Scientist: The target is a bacterial hydrolase with this sequence: MDRKRVIYIDVDDTLIRTVGTTQIPMPASVDFVRRMHAAGHTLYCWSRGGGDYSRDVATSLGIADCFTGFLPKPDICLDDRGDKLLDYCDVILPSNAANH

The starting design is a 67-residue minibinder: MSEREIFAIALESKIVIAELRKTSDPAIRRYLRKTLKENVSILKEQLRTNDLSDSLRKLVISVIRNA

Structure prediction before any mutation:
């Protein structure tokens, strides 16, 4: 049994991409969210656009229930690791979502 | 709305139609159908209210027909 993880999911250019004025879902990322939730991982959705925006997009995509919370991305991080605060985090690009 | 903007929405709508053909996820399909319906509504209004060039009018009608 794989260890339960905490996973943060970005919105723009991760769950959706914008073409002109039209927002297009990214199916591999949406599938990743569903698979990670089904596997028992804890998911948070976050965006520079804020927590309400994150919730609205996830709701429109039918995956809001997969998330424990919806957050803005931070402006300031008070963290002893400084610019290396993500060194403990596996970072997955959306283009590789189907491979995980 | 300018002809350039109308042209962009028509092309974006063709992308949405193509994405609908690729995905079986019911929630993504519902999202795409809603987006397409909104874009088609804009295109139909422009067809009624704007004197489009012949080539743009033909493109817009084609998108509406295939939606």
């Amino acid at each position: 049994m794989d260890r339960k993880r905490v996973i943060y999911i970005d919105v723009d250019d991760t769950l959706i991409r914008t073409v002109g004025t039209t927002q297009i879902p990214m199916p591999a990322s949406v599938d990743f969210v569903r698979r990670m939730h089904a596997a028992g991982h804890t998911l948070y959705c976050w965006s520079r656009g804020g927590g309400d925006y994150s919730r609205d997009v996830a709701t429109s995509l039918g995956i809001a229930d997969c998330f424990t919370g919806f957050l803005p991305k931070p402006d300031i991080c008070l963290d002893d690791r400084g610019d290396k605060l993500l060194d403990y985090c596996d970072v997955i690009l959306p283009s590789n979502a189907a491979n995980h | 709305m300018s002809e350039r903007e109308i042209f962009a929405i028509a092309l974006e709508s063709k992308i949405v139609i193509a994405e609908l053909r690729k995905t079986s996820d019911p929630a993504i399909r519902r999202y795409l159908r809603k987006t397409l319906k909104e874009n088609v509504s804009i295109l139909k209004e422009q067809l009624r209210t704007n004197d489009l060039s012949d080539s743009l009018r033909k493109l817009v009608i084609s998108v509406i027909r295939n939606a």

Where do they meet?

Colleague: All structures and outcomes here are computed predictions, not laboratory measurements. The binder's first two helices lie against a target strand-loop-strand segment, from Ile16 to Pro25, and neighbouring helices bearing Pro27, Val30, Arg34, Ser60 and Leu61. The site mixes hydrophobic surface with polar threonines and positively charged arginines.

Scientist: What does Thr35His do, in the binder's second helix?

Colleague: It ranks lower than the start, so Thr35 stays. Threonine only grazes target Thr22 and Gln23. The larger histidine may not fit there, but the mutant cannot be placed reliably enough to tell.

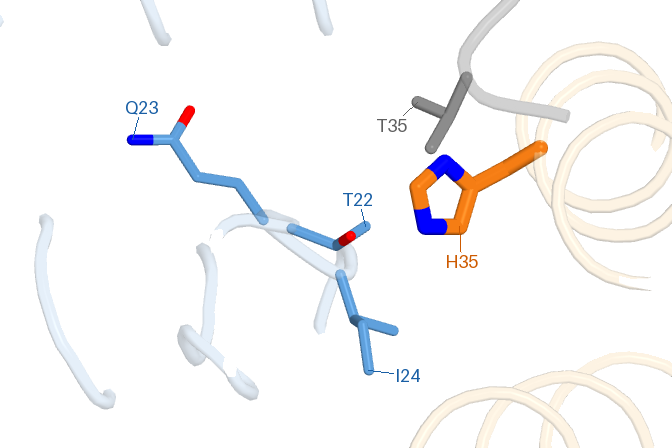
Thr35His beside target Thr22, Gln23 and Ile24, with the old side chain gray, the new one orange and target residues blue. Throughout, dashed lines are the polar contacts of just the one model drawn; the description keeps to bonds found in a majority of the models.

Scientist: And Ile9Leu, in the first helix?

Colleague: Predicted affinity rises sharply, making this the best design so far. Isoleucine brushes target Thr21, while leucine also reaches Thr22, just as lightly. That hardly explains so large a gain, though leucine's greater preference for helices may contribute.

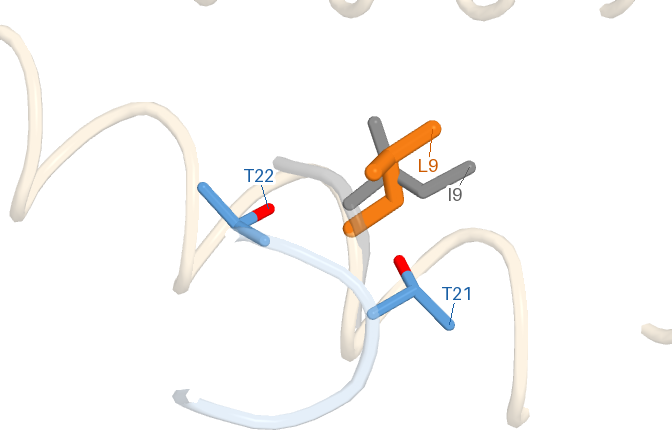
Ile9Leu beside target Thr21 and Thr22.

Scientist: With Leu9 carried forward, what about Ala27Ile?

Colleague: It ranks far lower. Binder Ala27, in the second helix, lightly touches target Arg34, Ser60, Leu61 and Gly62. With isoleucine there is no dependable bound arrangement, which suggests too little room for a branched side chain.

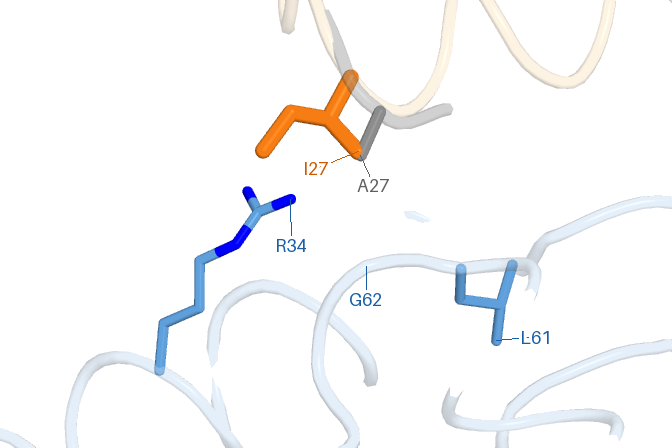
Ala27Ile beside target Arg34, Leu61 and Gly62.

Scientist: And Ala27Gln at the same position?

Colleague: That is also predicted to impair binding severely, so alanine stays. Glutamine hydrogen-bonds to target Arg34 and rests against Gly62, but new contacts need not mean a better design. Since both a polar and a hydrophobic replacement fare badly, size is the likely problem.

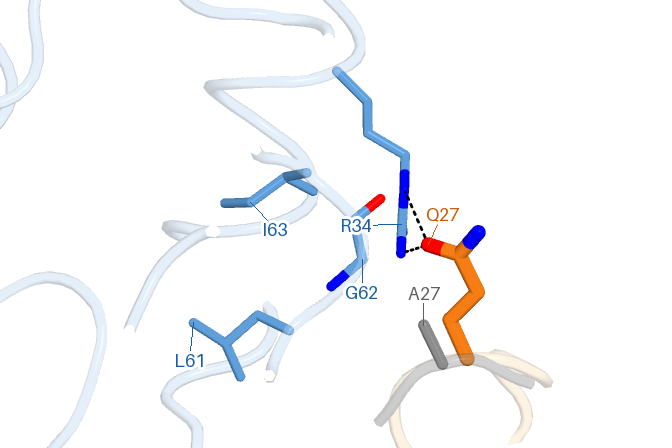
Ala27Gln beside target Arg34, Leu61, Gly62 and Ile63.

Scientist: What happens with Asp25Glu?

Colleague: Predicted affinity falls steeply. Binder Asp25, in the loop between the first two helices, forms a salt bridge with target Arg34. Glutamate keeps the charge but adds a carbon, and the binder's placement becomes uncertain. Charge alone seems insufficient without the matching reach.

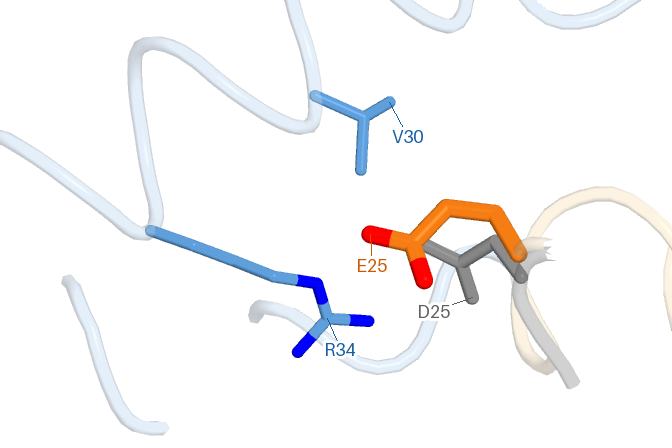
Asp25Glu overlaid on the earlier design's pose, beside target Val30 and Arg34.

Scientist: How does Tyr31Trp fare, in the second helix?

Colleague: It ranks far higher and joins Leu9 in the best design so far. Tyrosine lies against target Pro25, Ser60 and Leu61. Tryptophan keeps those contacts, extends to Ile16, Gln23 and Val57, and hydrogen-bonds to the Gln23 backbone. Binder Ala27 also settles against target Leu61. The larger ring probably fills this mostly hydrophobic pocket more completely, with its NH anchoring it to the strand.

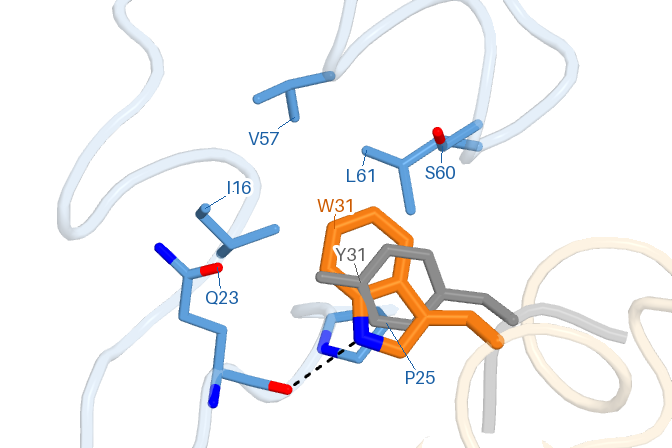
Tyr31Trp among target Ile16, Gln23, Pro25, Val57, Ser60 and Leu61.

Scientist: From that design, what does Trp31Val do?

Colleague: It is predicted to impair binding greatly, and the modelled complex becomes unreliable. Valine is hydrophobic, but presumably too short to span the pocket, and its side chain cannot hydrogen-bond to target Gln23.

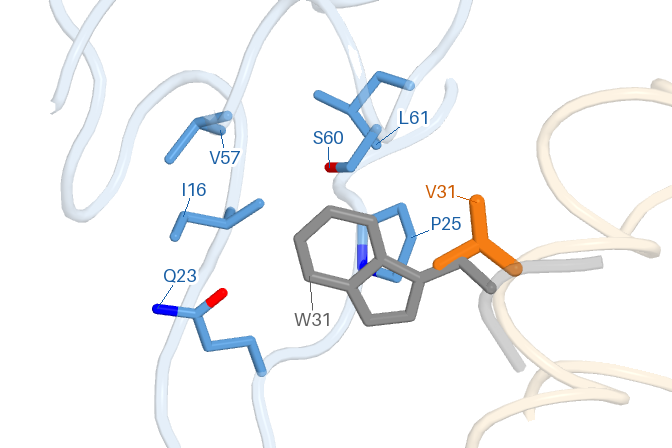
Trp31Val among target Ile16, Gln23, Pro25, Val57, Ser60 and Leu61.

Scientist: What about Glu12Asp, in the first helix?

Colleague: This mutant ranks lower. Glutamate lies along target Val19, Gly20 and Thr22, hydrogen-bonding to Thr22 and to both the backbone and side chain of Thr21. Aspartate loses the Gly20 contact and the bond to the Thr21 side chain. Target Ile24 also loses binder Ile15 and Val16, while gaining Leu32. The shorter acid may shift how the helix sits, and Glu12 stays.

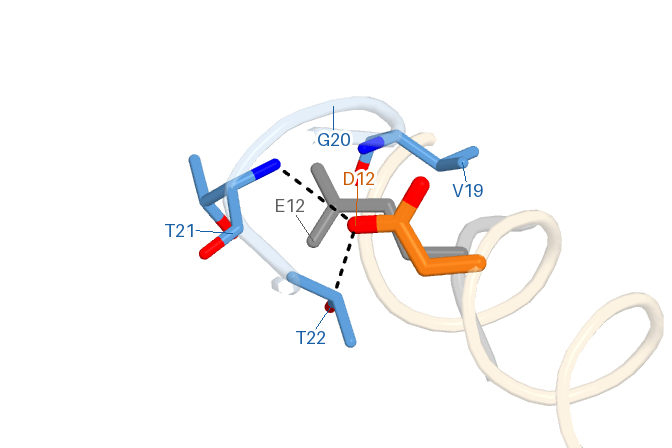
Glu12Asp beside target Val19, Gly20, Thr21 and Thr22.

Scientist: And Thr23Ser, in the loop after that helix?

Colleague: Predicted affinity is essentially unchanged, and Thr23 is retained. Threonine skims target Pro27, whereas serine makes no lasting contact, so that light touch appears to matter little.

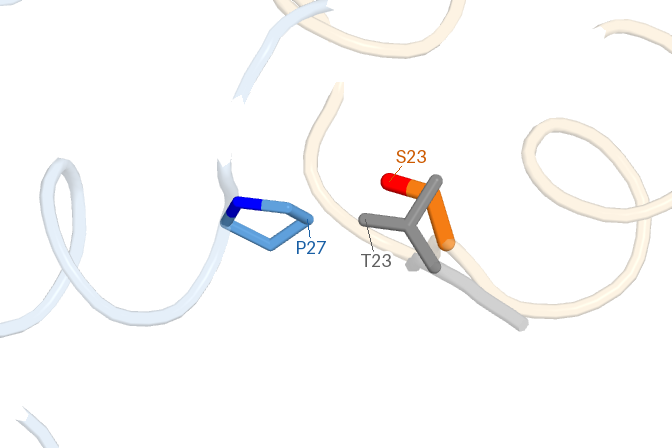
Thr23Ser beside target Pro27.

Scientist: What comes of Glu19Thr, in the first helix?

Colleague: It ranks about level, so Glu19 stays. The salt bridge to target Arg17 disappears, but the new threonine and binder Thr23 both rest against target Pro27. Either that packing compensates, or the bridge contributes little.

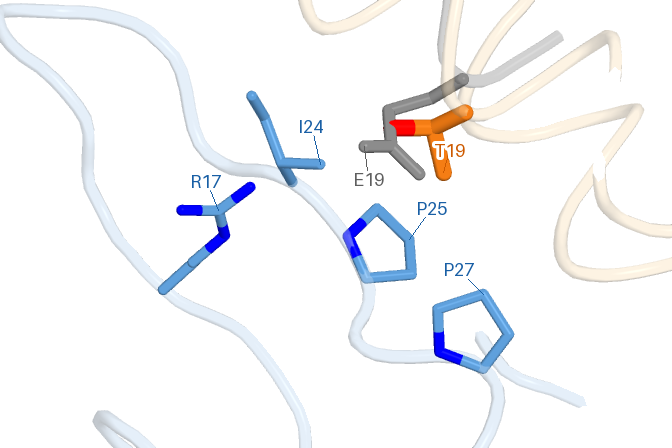
Glu19Thr beside target Arg17, Ile24, Pro25 and Pro27.

Scientist: What about Asp25Val together with Trp31Phe?

Colleague: Predicted affinity falls a long way, and no trustworthy placement emerges. Valine cannot form the salt bridge to target Arg34, and phenylalanine lacks the ring NH that bonds to the Gln23 backbone. Either loss could matter, and this mutant cannot separate them.

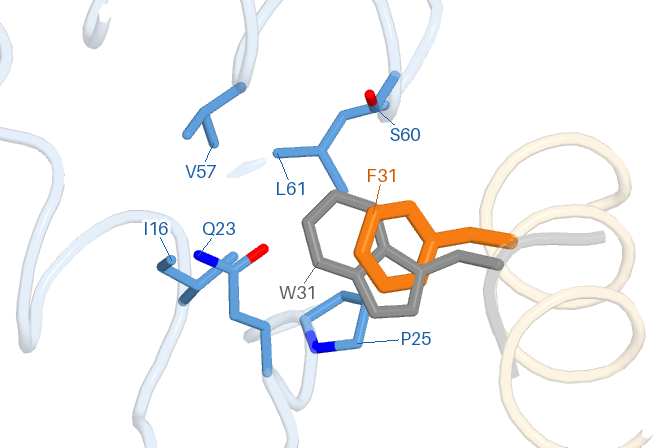
Trp31Phe among target Ile16, Gln23, Pro25, Val57, Ser60 and Leu61.

Scientist: And Asn50Ser, in the loop after the second helix?

Colleague: The ranking hardly moves, and the mutation is not kept. Neither residue makes a persistent contact with the target, which fits that result.

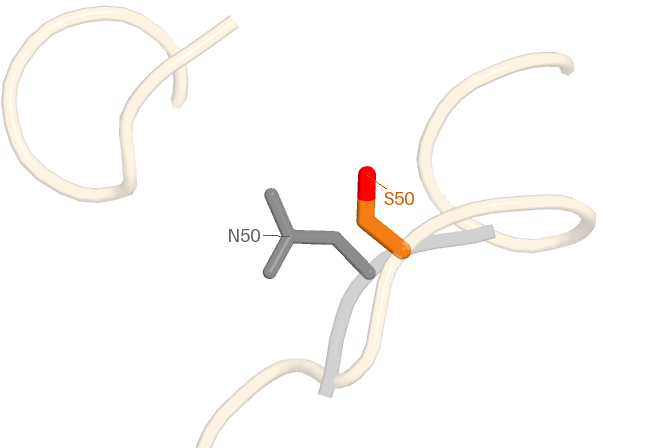
Asn50Ser, with no target residue close enough to be drawn.

Scientist: How do Phe7Tyr and Glu38Lys do together?

Colleague: They are predicted to improve binding, and both enter the best design so far. One adds a hydroxyl on the first helix, and the other reverses a charge on the second. Neither position consistently touches the target before or after, so contacts do not explain the gain, and neither mutation can take the credit alone.

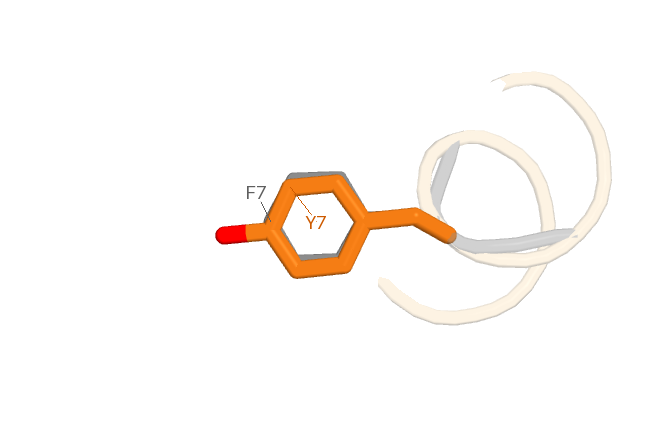
Phe7Tyr, with no target residue close enough to be drawn.

Scientist: On that background, what does Trp31Thr do?

Colleague: It ranks far lower, with the binder's position left uncertain. Threonine can donate a hydrogen bond, but like valine it is small and branched. It probably cannot reach the target's Gln23 backbone or replace the ring's broad contact with Ile16, Pro25, Val57, Ser60 and Leu61.

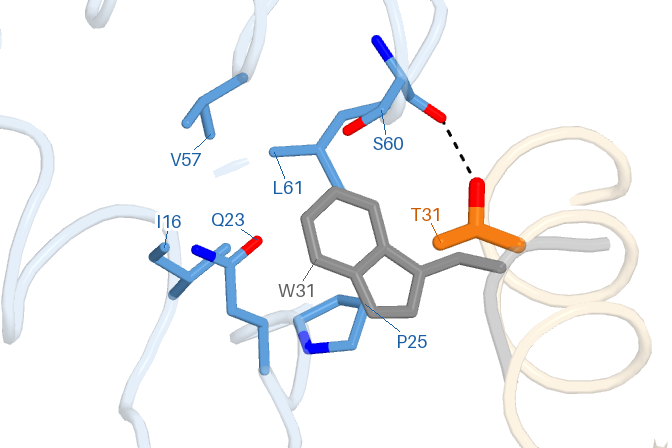
Trp31Thr among target Ile16, Gln23, Pro25, Val57, Ser60 and Leu61.

Scientist: And Lys58Arg, in the third helix?

Colleague: Predicted binding stays about the same, so Lys58 remains. The mutation preserves the positive charge, and neither side chain engages the target in any sustained way.

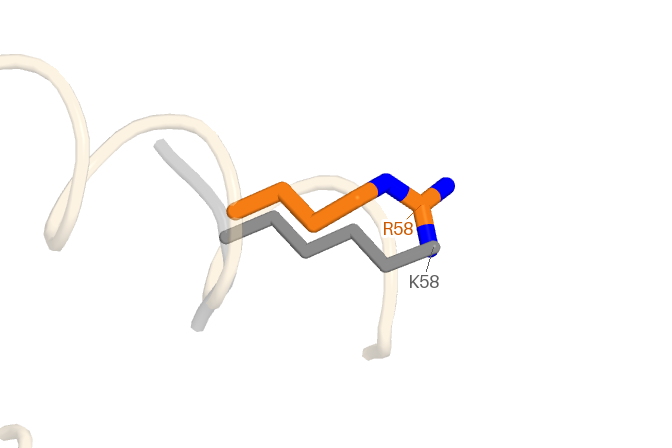
Lys58Arg, with no target residue close enough to be drawn.

Scientist: What about Asn39Asp with Leu52Val?

Colleague: The pair is predicted to impair binding. Binder Asn39, in the second helix, hydrogen-bonds to target Thr22, while aspartate, lacking the amide donor, only grazes it. Target Ile24 also trades contact with binder Val16 for Glu19. Position 52, in a binder loop, has no regular target contact either way. The lost hydrogen bond is a plausible cause, but an effect of Leu52Val cannot be excluded.

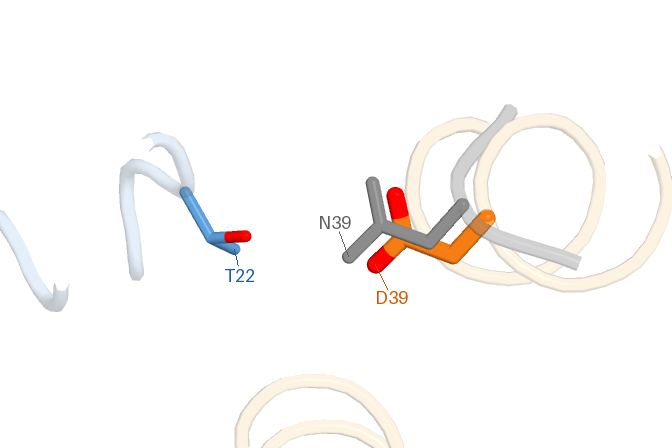
Asn39Asp beside target Thr22.

Scientist: And Asp25Leu with Leu32Val?

Colleague: That mutant ranks far lower than the best design so far. Leucine at binder position 25 gives up the salt bridge and merely brushes target Val30 and Arg34. In the second helix, Val32 keeps Leu32's contact with target Pro25, and elsewhere binder Glu19 gains contact with target Ile24. Losing aspartate is the likelier cause, given the other mutants at position 25, although these two mutations are not separated.

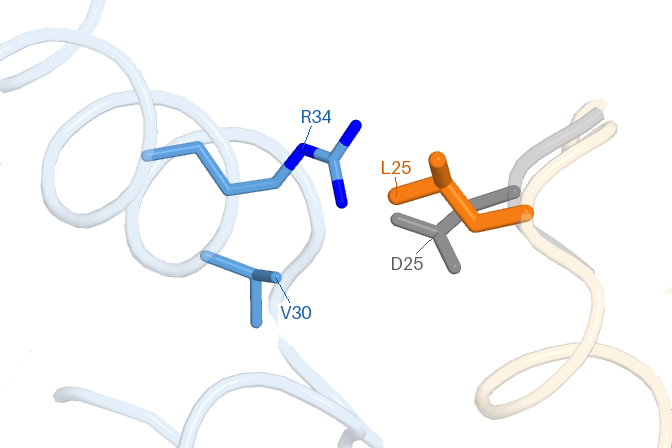
Asp25Leu beside target Val30 and Arg34.

Scientist: Which design is best overall?

Colleague: The one carrying Phe7Tyr, Ile9Leu, Tyr31Trp and Glu38Lys. It ranks far higher than the start, and its interface is predicted with confidence. Its sequence is: MSEREIYALALESKIVIAELRKTSDPAIRRWLRKTLKKNVSILKEQLRTNDLSDSLRKLVISVIRNA

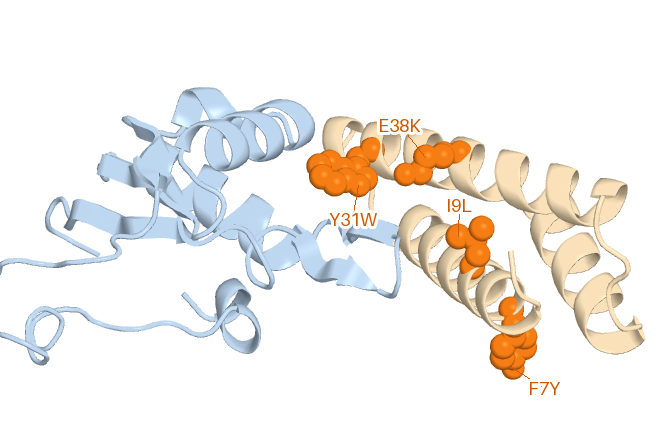
The final complex, with the target pale blue, the binder pale orange and side chains that differ from the start as orange spheres.

Scientist: So what does this target want from a binder?

Colleague: The predictions favor tryptophan at binder position 31, covering the pocket around target Pro25 and Leu61 while bonding to the Gln23 backbone. They favor acids of particular lengths: the short Asp25 for target Arg34, and the longer Glu12 for target Thr21 and Thr22. Binder Asn39 also bonds to Thr22, though the evidence for it comes from a double mutant.

Binder Ile15 and Val16 cover target Ile24, while binder Ile28 and Leu32 meet the surface around target Pro25. Hydrophobic side chains look suitable there, but none is varied alone. Leu9 and the Tyr7 and Lys38 pair are favored for reasons the contacts leave unclear, and positions 19, 23, 50 and 58 tolerate the replacements tried.

The predictions argue against enlarging binder Ala27, putting histidine at 35, shrinking Trp31, shortening Glu12 or replacing Asp25, even with another acid.